# Fitting a nanobody to the tail of ribonuclease VapC

Near the C-terminus of ribonuclease VapC from Alphaproteobacteria, a helix bearing charged side chains runs into a long loop with backbone groups open to hydrogen bonding. Together with part of a nearby helix, this is the surface our nanobody covers. The structures here are predicted, and every binding outcome is computed from them rather than measured.

The target sequence: MYLLDTNIVSADAPAKRRVGPEAFTAWAHERSESLYLSTVTIAEIEAGIARAVRIGATTKAERLRRWLAALEHFYAERILPFGLDEARRAGAILDRARAHDPGFEDIAIAATAAVRGFTVLTANERHFAPLGVQYVNPLKQLPR

The starting nanobody: EVQLVESGGGLVQAGGSLRLSCVASGINYNLYNMAWYRQPPGNERDWVATINGDDTYYADSVKGRFTVSRDNAKNTLYLQMNSLEPEDTATYYCWDNYRQIWGQGTLVTVSS

The two are predicted to dock like this:
């Protein structure tokens, strides 16, 4: 079971990858029932939409809104809430990695995965390395 | 029943070296995704290094001086610490990212 970090879900592809977009998409379709999102990822996407509206990038905001709606429909019940169990785990992660001042969004995603024994899929391995959770970069090598 | 036991700590002069070991016990143990943390006296816990498969990551404060490695045949995680500084004084813990368990800790003291 995998929890996708926002950068894996985003429309922008990383510049340096061993796994092409077509191969990743095919893998994700085959494994769709094993892929989960966090409500924190939804919040990050919503913040991006709100920014696009504020700066007058109306066409981008409309595209992002349609994309988010499709994402919510596709994942449905596989969009995981950040509840009390996640909050308790996030506190432990924060204490473990406090000196590195990790972003709370990364902590919250890590906590959501750790509560369920899921592996985080992220292109930002360096952000997750201090957090003491399971993570892989699917753009380097697709998980089995 | 799964345990992580650190060893190799001790007193060393600034500029010196130590190698820490973390031996894992238990059936079918693997050390694929492991980390080292440290807690200086009277201070908060701090991340040191992570090994995830073949990839290694280091805190900026130890990069170039510390090397994390593992020997799966011996069920042992290592931390090679070179060019030690008094700021490296801490209790060092190994951490299993999968099982979410700590080792007991081993104290490293670096004198000036």
């Amino acid at each position: 079971m995998y929890l996708l970090d926002t950068n894996i879900v985003s429309a922008d592809a990383p510049a340096k990858r061993r796994v092409g977009p077509e191969a990743f998409t095919a893998w994700a379709h085959e494994r769709s029932e094993s892929l989960y999102l966090s409500t924190v990822t939804i919040a990050e996407i919503e913040a991006g939409i709100a920014r696009a509206v504020r700066i007058g990038a109306t066409t981008k905001a409309e595209r992002l809104r349609r994309w988010l709606a499709a994402l919510e429909h596709f994942y449905a019940e596989r969009i995981l809430p950040f509840g009390l169990d996640e909050a308790r785990r996030a506190g432990a992660i924060l204490d473990r990695a406090r000196a590195h001042d990790p972003g709370f969004e990364d902590i919250a995603i890590a906590a959501t995965a750790a509560v369920r024994g899921f592996t985080v899929l992220t292109a930002n391995e360096r952000h997750f390395a201090p957090l003491g959770v399971q993570y892989v970069n699917p753009l380097k090598q697709l998980p089995r | 029943e799964v345990q992580l036991v650190e060893s190799g700590g001790g007193l060393v002069q600034a500029g010196g070296s130590l190698r820490l070991s973390c031996v894992a016990s238990g059936i079918n143990y693997n050390l694929y995704n492991m980390a080292w943390y440290r807690q200086p006296p009277g201070n908060e816990r701090d991340w040191v290094a992570t090994i995830n498969g073949d990839d290694t990551y280091y805190a900026d404060s130890v990069k170039g001086r510390f090397t994390v490695s593992r020997d799966n045949a011996k069920n042992t995680l290592y931390l090679q610490m070179n060019s030690l500084e008094p700021e490296d004084t801490a209790t060092y813990y190994c951490w299993d990212n999968y099982r979410q368990i700590w080792g007991q800790g081993t104290l490293v003291t670096v004198s000036s």

Numbering runs sequentially along each chain, with no antibody scheme. At the start, the binder's CDR1 and CDR3 meet the target loop around G132 to Y135, its CDR2 covers the target's E125, R126 and A129, and its framework reaches the target's R96 and H100. Each variant mutates the best design so far and is compared with it.

## CDR3 beside the target loop

What is the expected outcome of W95->Q in CDR3? Binding is predicted to be far weaker. The tryptophan rests against the target's R96 and G132 and hydrogen-bonds to the G132 backbone, whereas the glutamine variant cannot be placed reliably. Glycine has no side chain, so a broad ring can lie close to it, a fit that glutamine probably cannot copy.

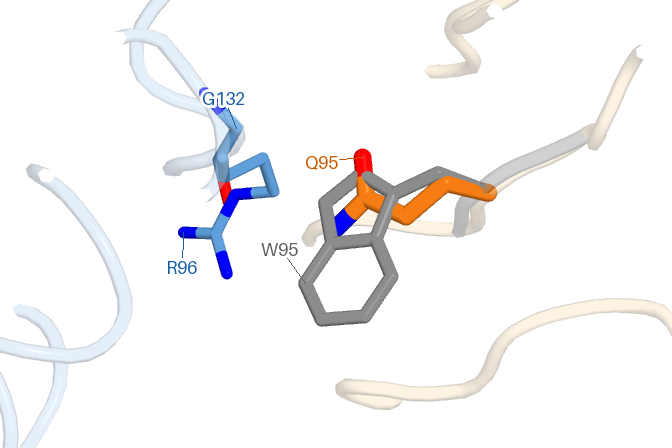
W95->Q near the target's R96 and G132, laid onto the earlier pose, with the old side chain gray, the new one orange and target residues blue. The close-ups each come from a single predicted structure, whose polar contacts are dashed; the text follows the consensus of the predictions, so the two can differ.

## CDR2 and the charged helix

Would passing over N33->F, N52->D, Y57->L and Y98->L mean missing a better binder? No, predicted binding declines sharply. The original asparagines hydrogen-bond to the target backbone at V133 and Y135, while the binder's Y57 bonds to the target's E125 and its Y98 touches Q134. With four mutations and no dependable model of the new complex, the blame cannot be divided.

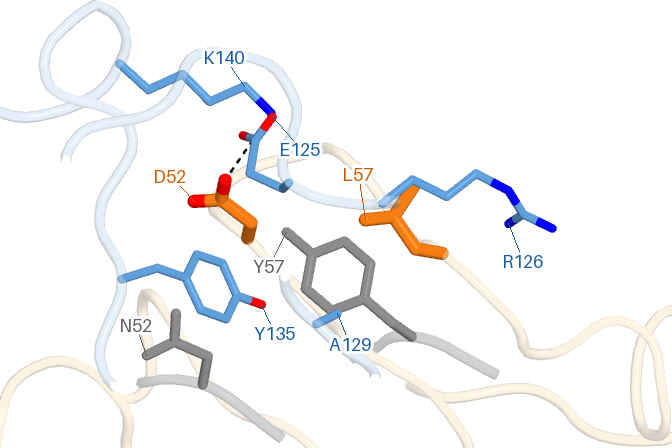
Y57->L and N52->D among the target's E125, R126, A129, Y135 and K140.

If N52->L, Y58->R and Y98->L are made, does binding suffer? Yes, it is expected to. The nanobody settles differently: residue 52 moves from the target's Y135 to E125 and R126, and residue 98 from Q134 to Q141. Residue 58, previously without a steady partner, bonds through its backbone to the target's H100. These contacts apparently do not make up for the original arrangement.

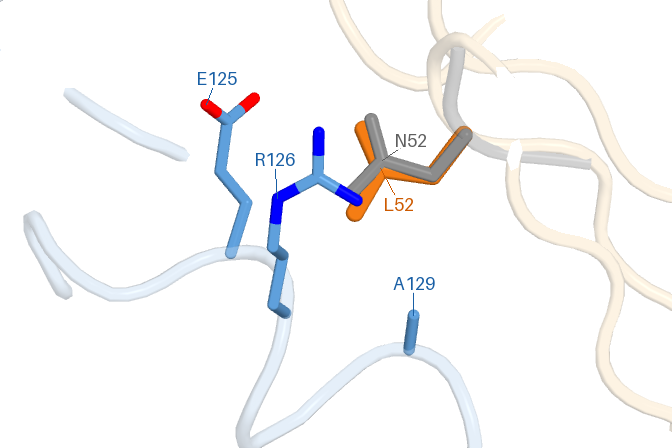
N52->L near the target's E125, R126 and A129, with the old binder laid onto the new pose.

How does binding shift with Y57->R alone? It likely weakens a great deal. The tyrosine lies across the target's E125, R126 and A129 and hydrogen-bonds to E125, but no clear binding mode emerges with arginine. Although arginine could pair with E125, it gives up the ring and may be repelled by R126.

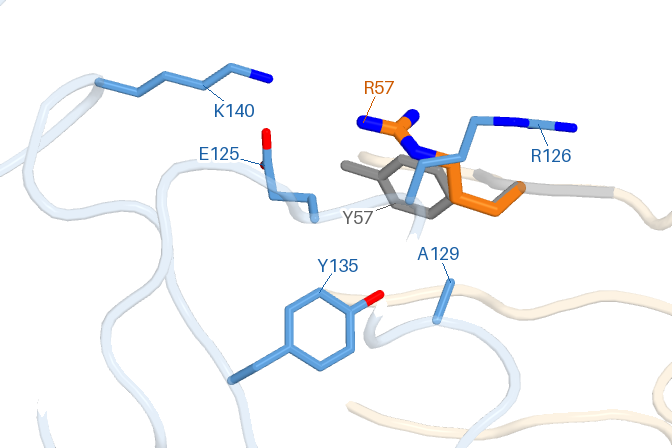
Y57->R laid onto the earlier pose, near the target's E125, R126 and A129.

What should we expect from T50->S, A59->M and Y98->N? Predicted binding is badly impaired. The original residues touch the target's A129, H100 and Q134 respectively, and the threonine also bonds to the A129 backbone. Lost packing or crowding by methionine could be responsible, but the variant's placement is too uncertain to tell.

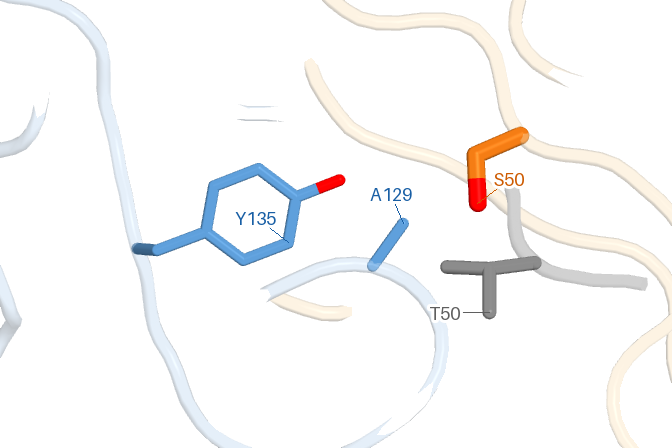
T50->S beside the target's A129 and Y135.

## Along the backbone of the target loop

Would skipping N33->D, Y58->N and N97->G cost us a better binder? No, computed binding falls steeply. The binder's N33 bonds to the target's V133 backbone, its N97 sits against G132 and V133, and its Y58 has no steady contact. The variant finds no convincing fit, perhaps because aspartate lacks asparagine's side-chain hydrogen-bond donor and glycine removes packing.

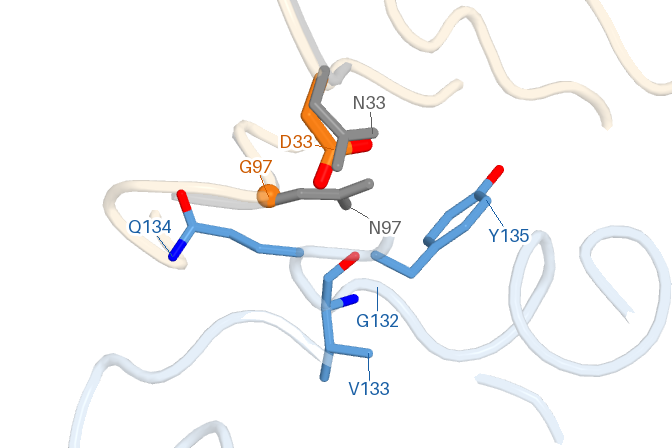
N97->G and N33->D laid onto the earlier pose, along the target's G132 to Y135.

Does binding suffer with N33->M alone? Yes, severely, according to the prediction. Methionine cannot replace the amide's hydrogen bond to the target's V133 backbone, and the modelled complex becomes unreliable. This isolated mutation suggests that the position needs a short, polar side chain.

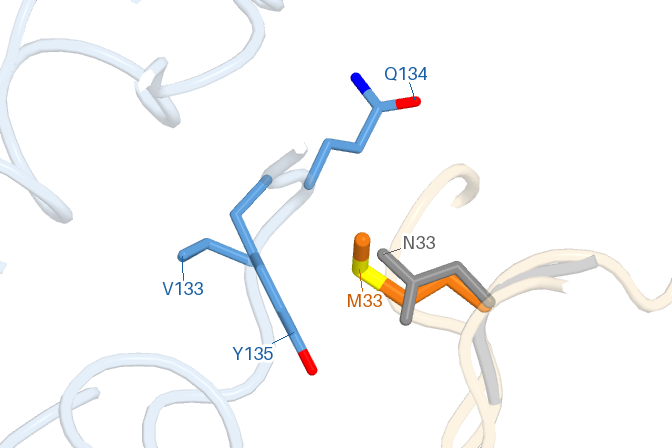
N33->M laid onto the earlier pose, facing the target's V133, Q134 and Y135.

Which way does binding move with W95->E? It is predicted to weaken greatly. Glutamate might seem a natural partner for the target's R96, yet no trustworthy arrangement replaces the tryptophan's contacts with R96 and G132. Since glutamine also fares badly, the missing ring is a likelier cause than the added charge.

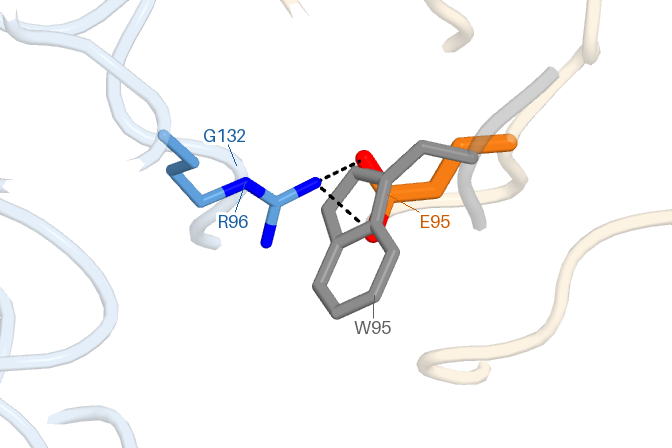
W95->E next to the target's R96 and G132.

What is the outlook for Y57->V, N97->Y and Y98->F? Predicted binding improves, and this variant replaces the start as the best design so far. The binder's Y97 keeps the contacts with the target's G132 and V133, extends to Q134 and Y135, and bonds to the A129 backbone. Its V57 still touches R126 and A129 but loses the E125 bond, while F98 only grazes Q134.

Nearby, the binder's N33 trades its bond to V133 for bonds to Q134 and the Y135 backbone, its Y32 gains one to Q141, and its Y37 loses hold of R96 and P130. Wider coverage of the loop may explain the gain, though no mutation is tested alone.

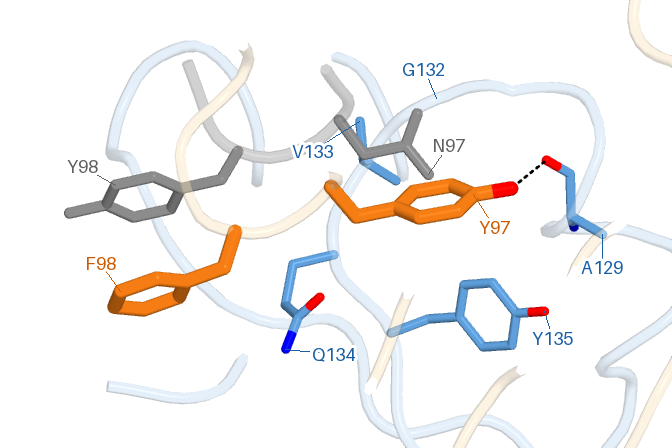
N97->Y and Y98->F with the target's A129 and G132 to Y135.

## The turn of CDR2, between opposite charges

Would leaving out D55->S mean missing a better binder? Yes, modelled binding is far stronger, making this the best design so far. The aspartate forms a salt bridge with the target's K140 but also sits near the negatively charged E125. Serine hydrogen-bonds to both, so it probably relieves the repulsion while keeping a polar link.

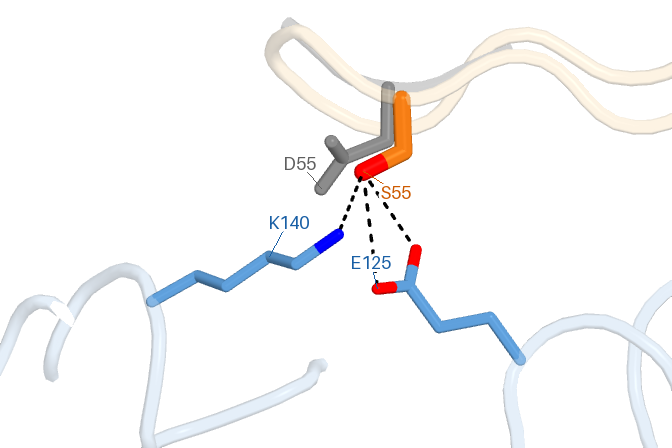
D55->S with the target's E125 and K140.

Would N52->L, S55->Q and F98->S hurt binding? Yes, the predicted loss is large. Beforehand, the binder's N52 bonds to the target's Y135 backbone, its S55 links E125 and K140, and its F98 leans on Q134. Afterward, the docking is uncertain. Leucine's side chain cannot hydrogen-bond and glutamine may be too long, but their effects cannot be separated.

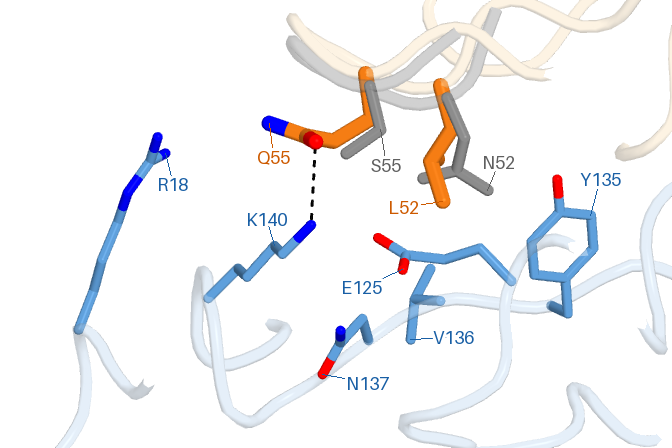
S55->Q and N52->L near the target's R18, E125, Y135 and K140.

## Where the CDRs share the target loop

How does binding respond to T50->W, Y97->N and F98->W? It likely becomes much weaker. The mutations replace a small residue against the target's A129, remove the tyrosine spanning G132 to Y135, and enlarge the ring beside Q134. No well-defined complex results, and crowding by either tryptophan is one possible reason.

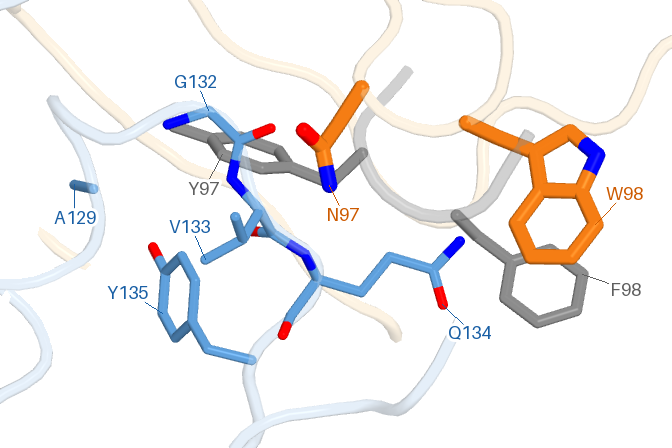
Y97->N and F98->W beside the target's A129 and G132 to Y135.

What outcome is expected from N52->Y, V57->Y, Y97->N and Q100->D? Computed binding improves, and all four carry forward in the best design so far. Where the binder's N52 meets only the target's Y135, Y52 touches E125, Y135, V136, N137 and K140 and bonds to the N137 backbone. The restored Y57 regains its E125 bond.

In CDR3, N97 gives up the tyrosine's bond to A129 but bonds to the target's V133 and Y135 backbones and, through its own backbone, to Q134. Residue 100 swaps a bond to G132 for contact with Q134. Plausibly, a ring at 52 supplies broad packing while asparagine at 97 satisfies the loop backbone, but the credit belongs to the set.

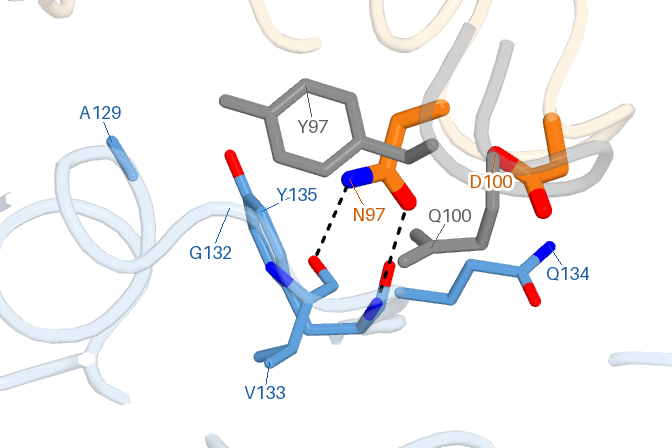
Y97->N and Q100->D along the target's A129 and G132 to Y135.

Would discarding D54->G, Y57->P, N97->D and D100->Q lose us a better binder? No, expected binding drops a long way. The binder's D54 forms a salt bridge with the target's R18, its Y57 holds E125 and R126, and its N97 and D100 engage the loop. The variant has no reliable placement. Glycine cannot keep the salt bridge, proline may distort CDR2, and aspartate is a poor partner for backbone carbonyls, so several causes are possible.

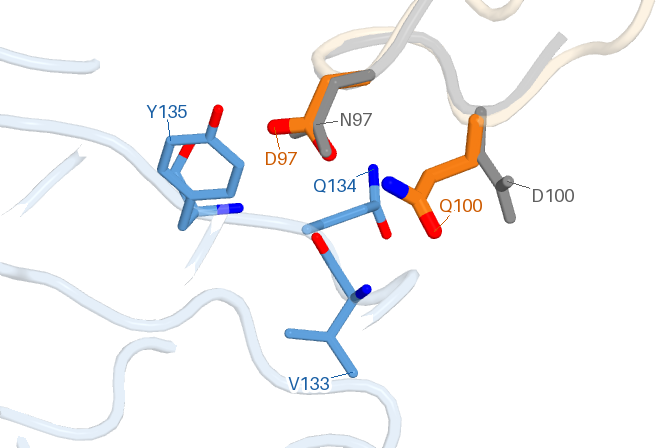
N97->D and D100->Q laid onto the earlier pose, by the target's V133, Q134 and Y135.

If the binder takes on Y32->T, Y52->F, Y57->W and N97->V, does binding suffer? Yes, heavily in the prediction. The ring against the target's Q141 goes, as do the hydroxyls at binder positions 52 and 57 and the amide facing V133 and Y135. Lost hydrogen bonds are a reasonable guess, although the new model is too doubtful to show contacts.

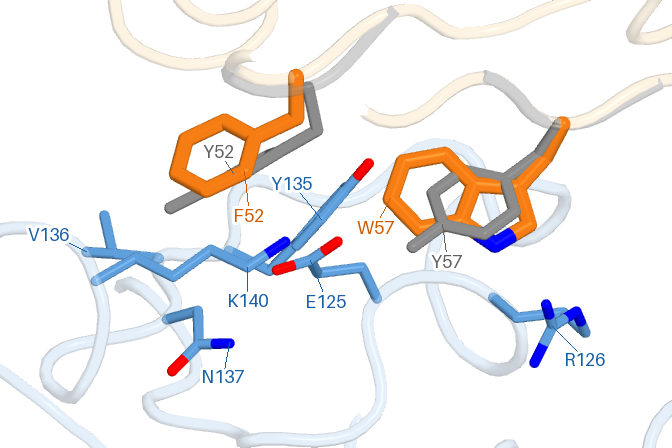
Y52->F and Y57->W laid onto the earlier pose, near the target's E125, R126, Y135 and N137.

How does binding change with N28->T, Y32->K, Y52->N and F98->Q? It is predicted to weaken greatly. Binder residue 28 has no steady contact either way, and K32 keeps touching the target's Q141 while adding a hydrogen bond. However, N52 exchanges the tyrosine's broad contact for a bond to E125, and Q98 keeps its backbone bond to Q134 but no longer touches V136. The binder's N33 and Y57 also lose bonds to Y135 and E125. Reduced aromatic packing probably contributes.

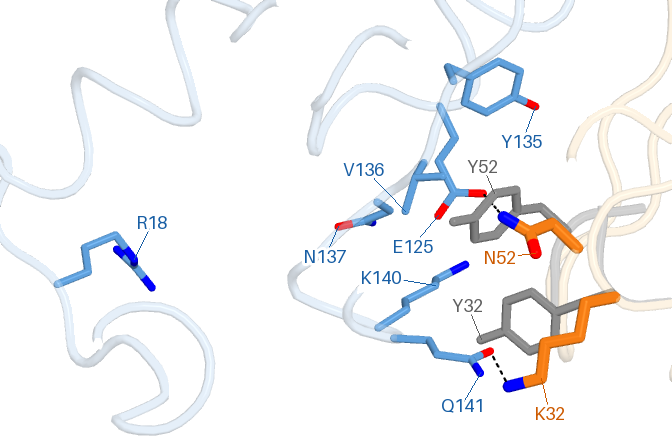
Y52->N and Y32->K among the target's E125, Y135, V136, K140 and Q141.

## The interface as a whole

The best design overall carries N52->Y, D55->S, Y98->F and Q100->D, with positions 57 and 97 back at their starting residues. It is predicted to bind far better than the start, through a confidently modelled interface.

Its sequence: EVQLVESGGGLVQAGGSLRLSCVASGINYNLYNMAWYRQPPGNERDWVATIYGDSTYYADSVKGRFTVSRDNAKNTLYLQMNSLEPEDTATYYCWDNFRDIWGQGTLVTVSS

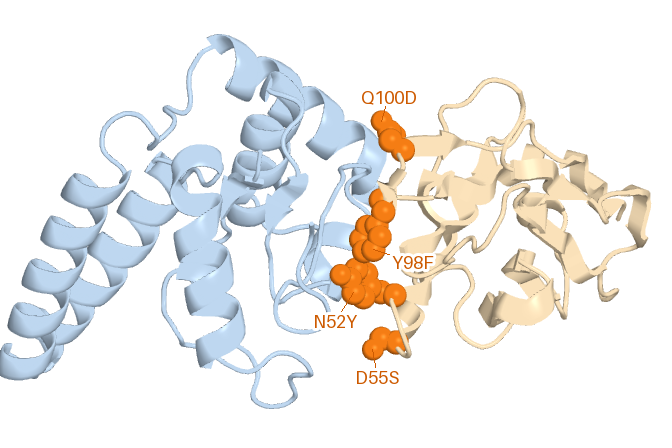
The whole final complex, with the target pale blue, the binder pale orange and side chains that differ from the start as orange spheres.

Along the target loop, the predictions favor short hydrogen-bonding side chains flanked by rings. The binder's N33 and N97 bond to the loop backbone, while its W95 covers G132 and V133, F98 meets V136, and Y52 reaches from E125 to K140. Tyrosine also serves at 97 in one combination, and the evidence for Y52, F98 and D100 comes only from grouped mutations.

At the charged helix, they favor a small, neutral, polar residue at binder position 55, between the target's E125 and K140. Tyrosine suits 57, though valine is tolerated alongside other mutations. The binder's D54 pairs with the target's R18, and its unchanged framework residues E44, D46 and W47 hold the patch around R96, H100 and P130.

The clearest things to avoid, on these predictions, are glutamine or glutamate at 95, methionine at 33 and arginine at 57. Be wary of any charge that suits one target residue while sitting next to another of its own sign.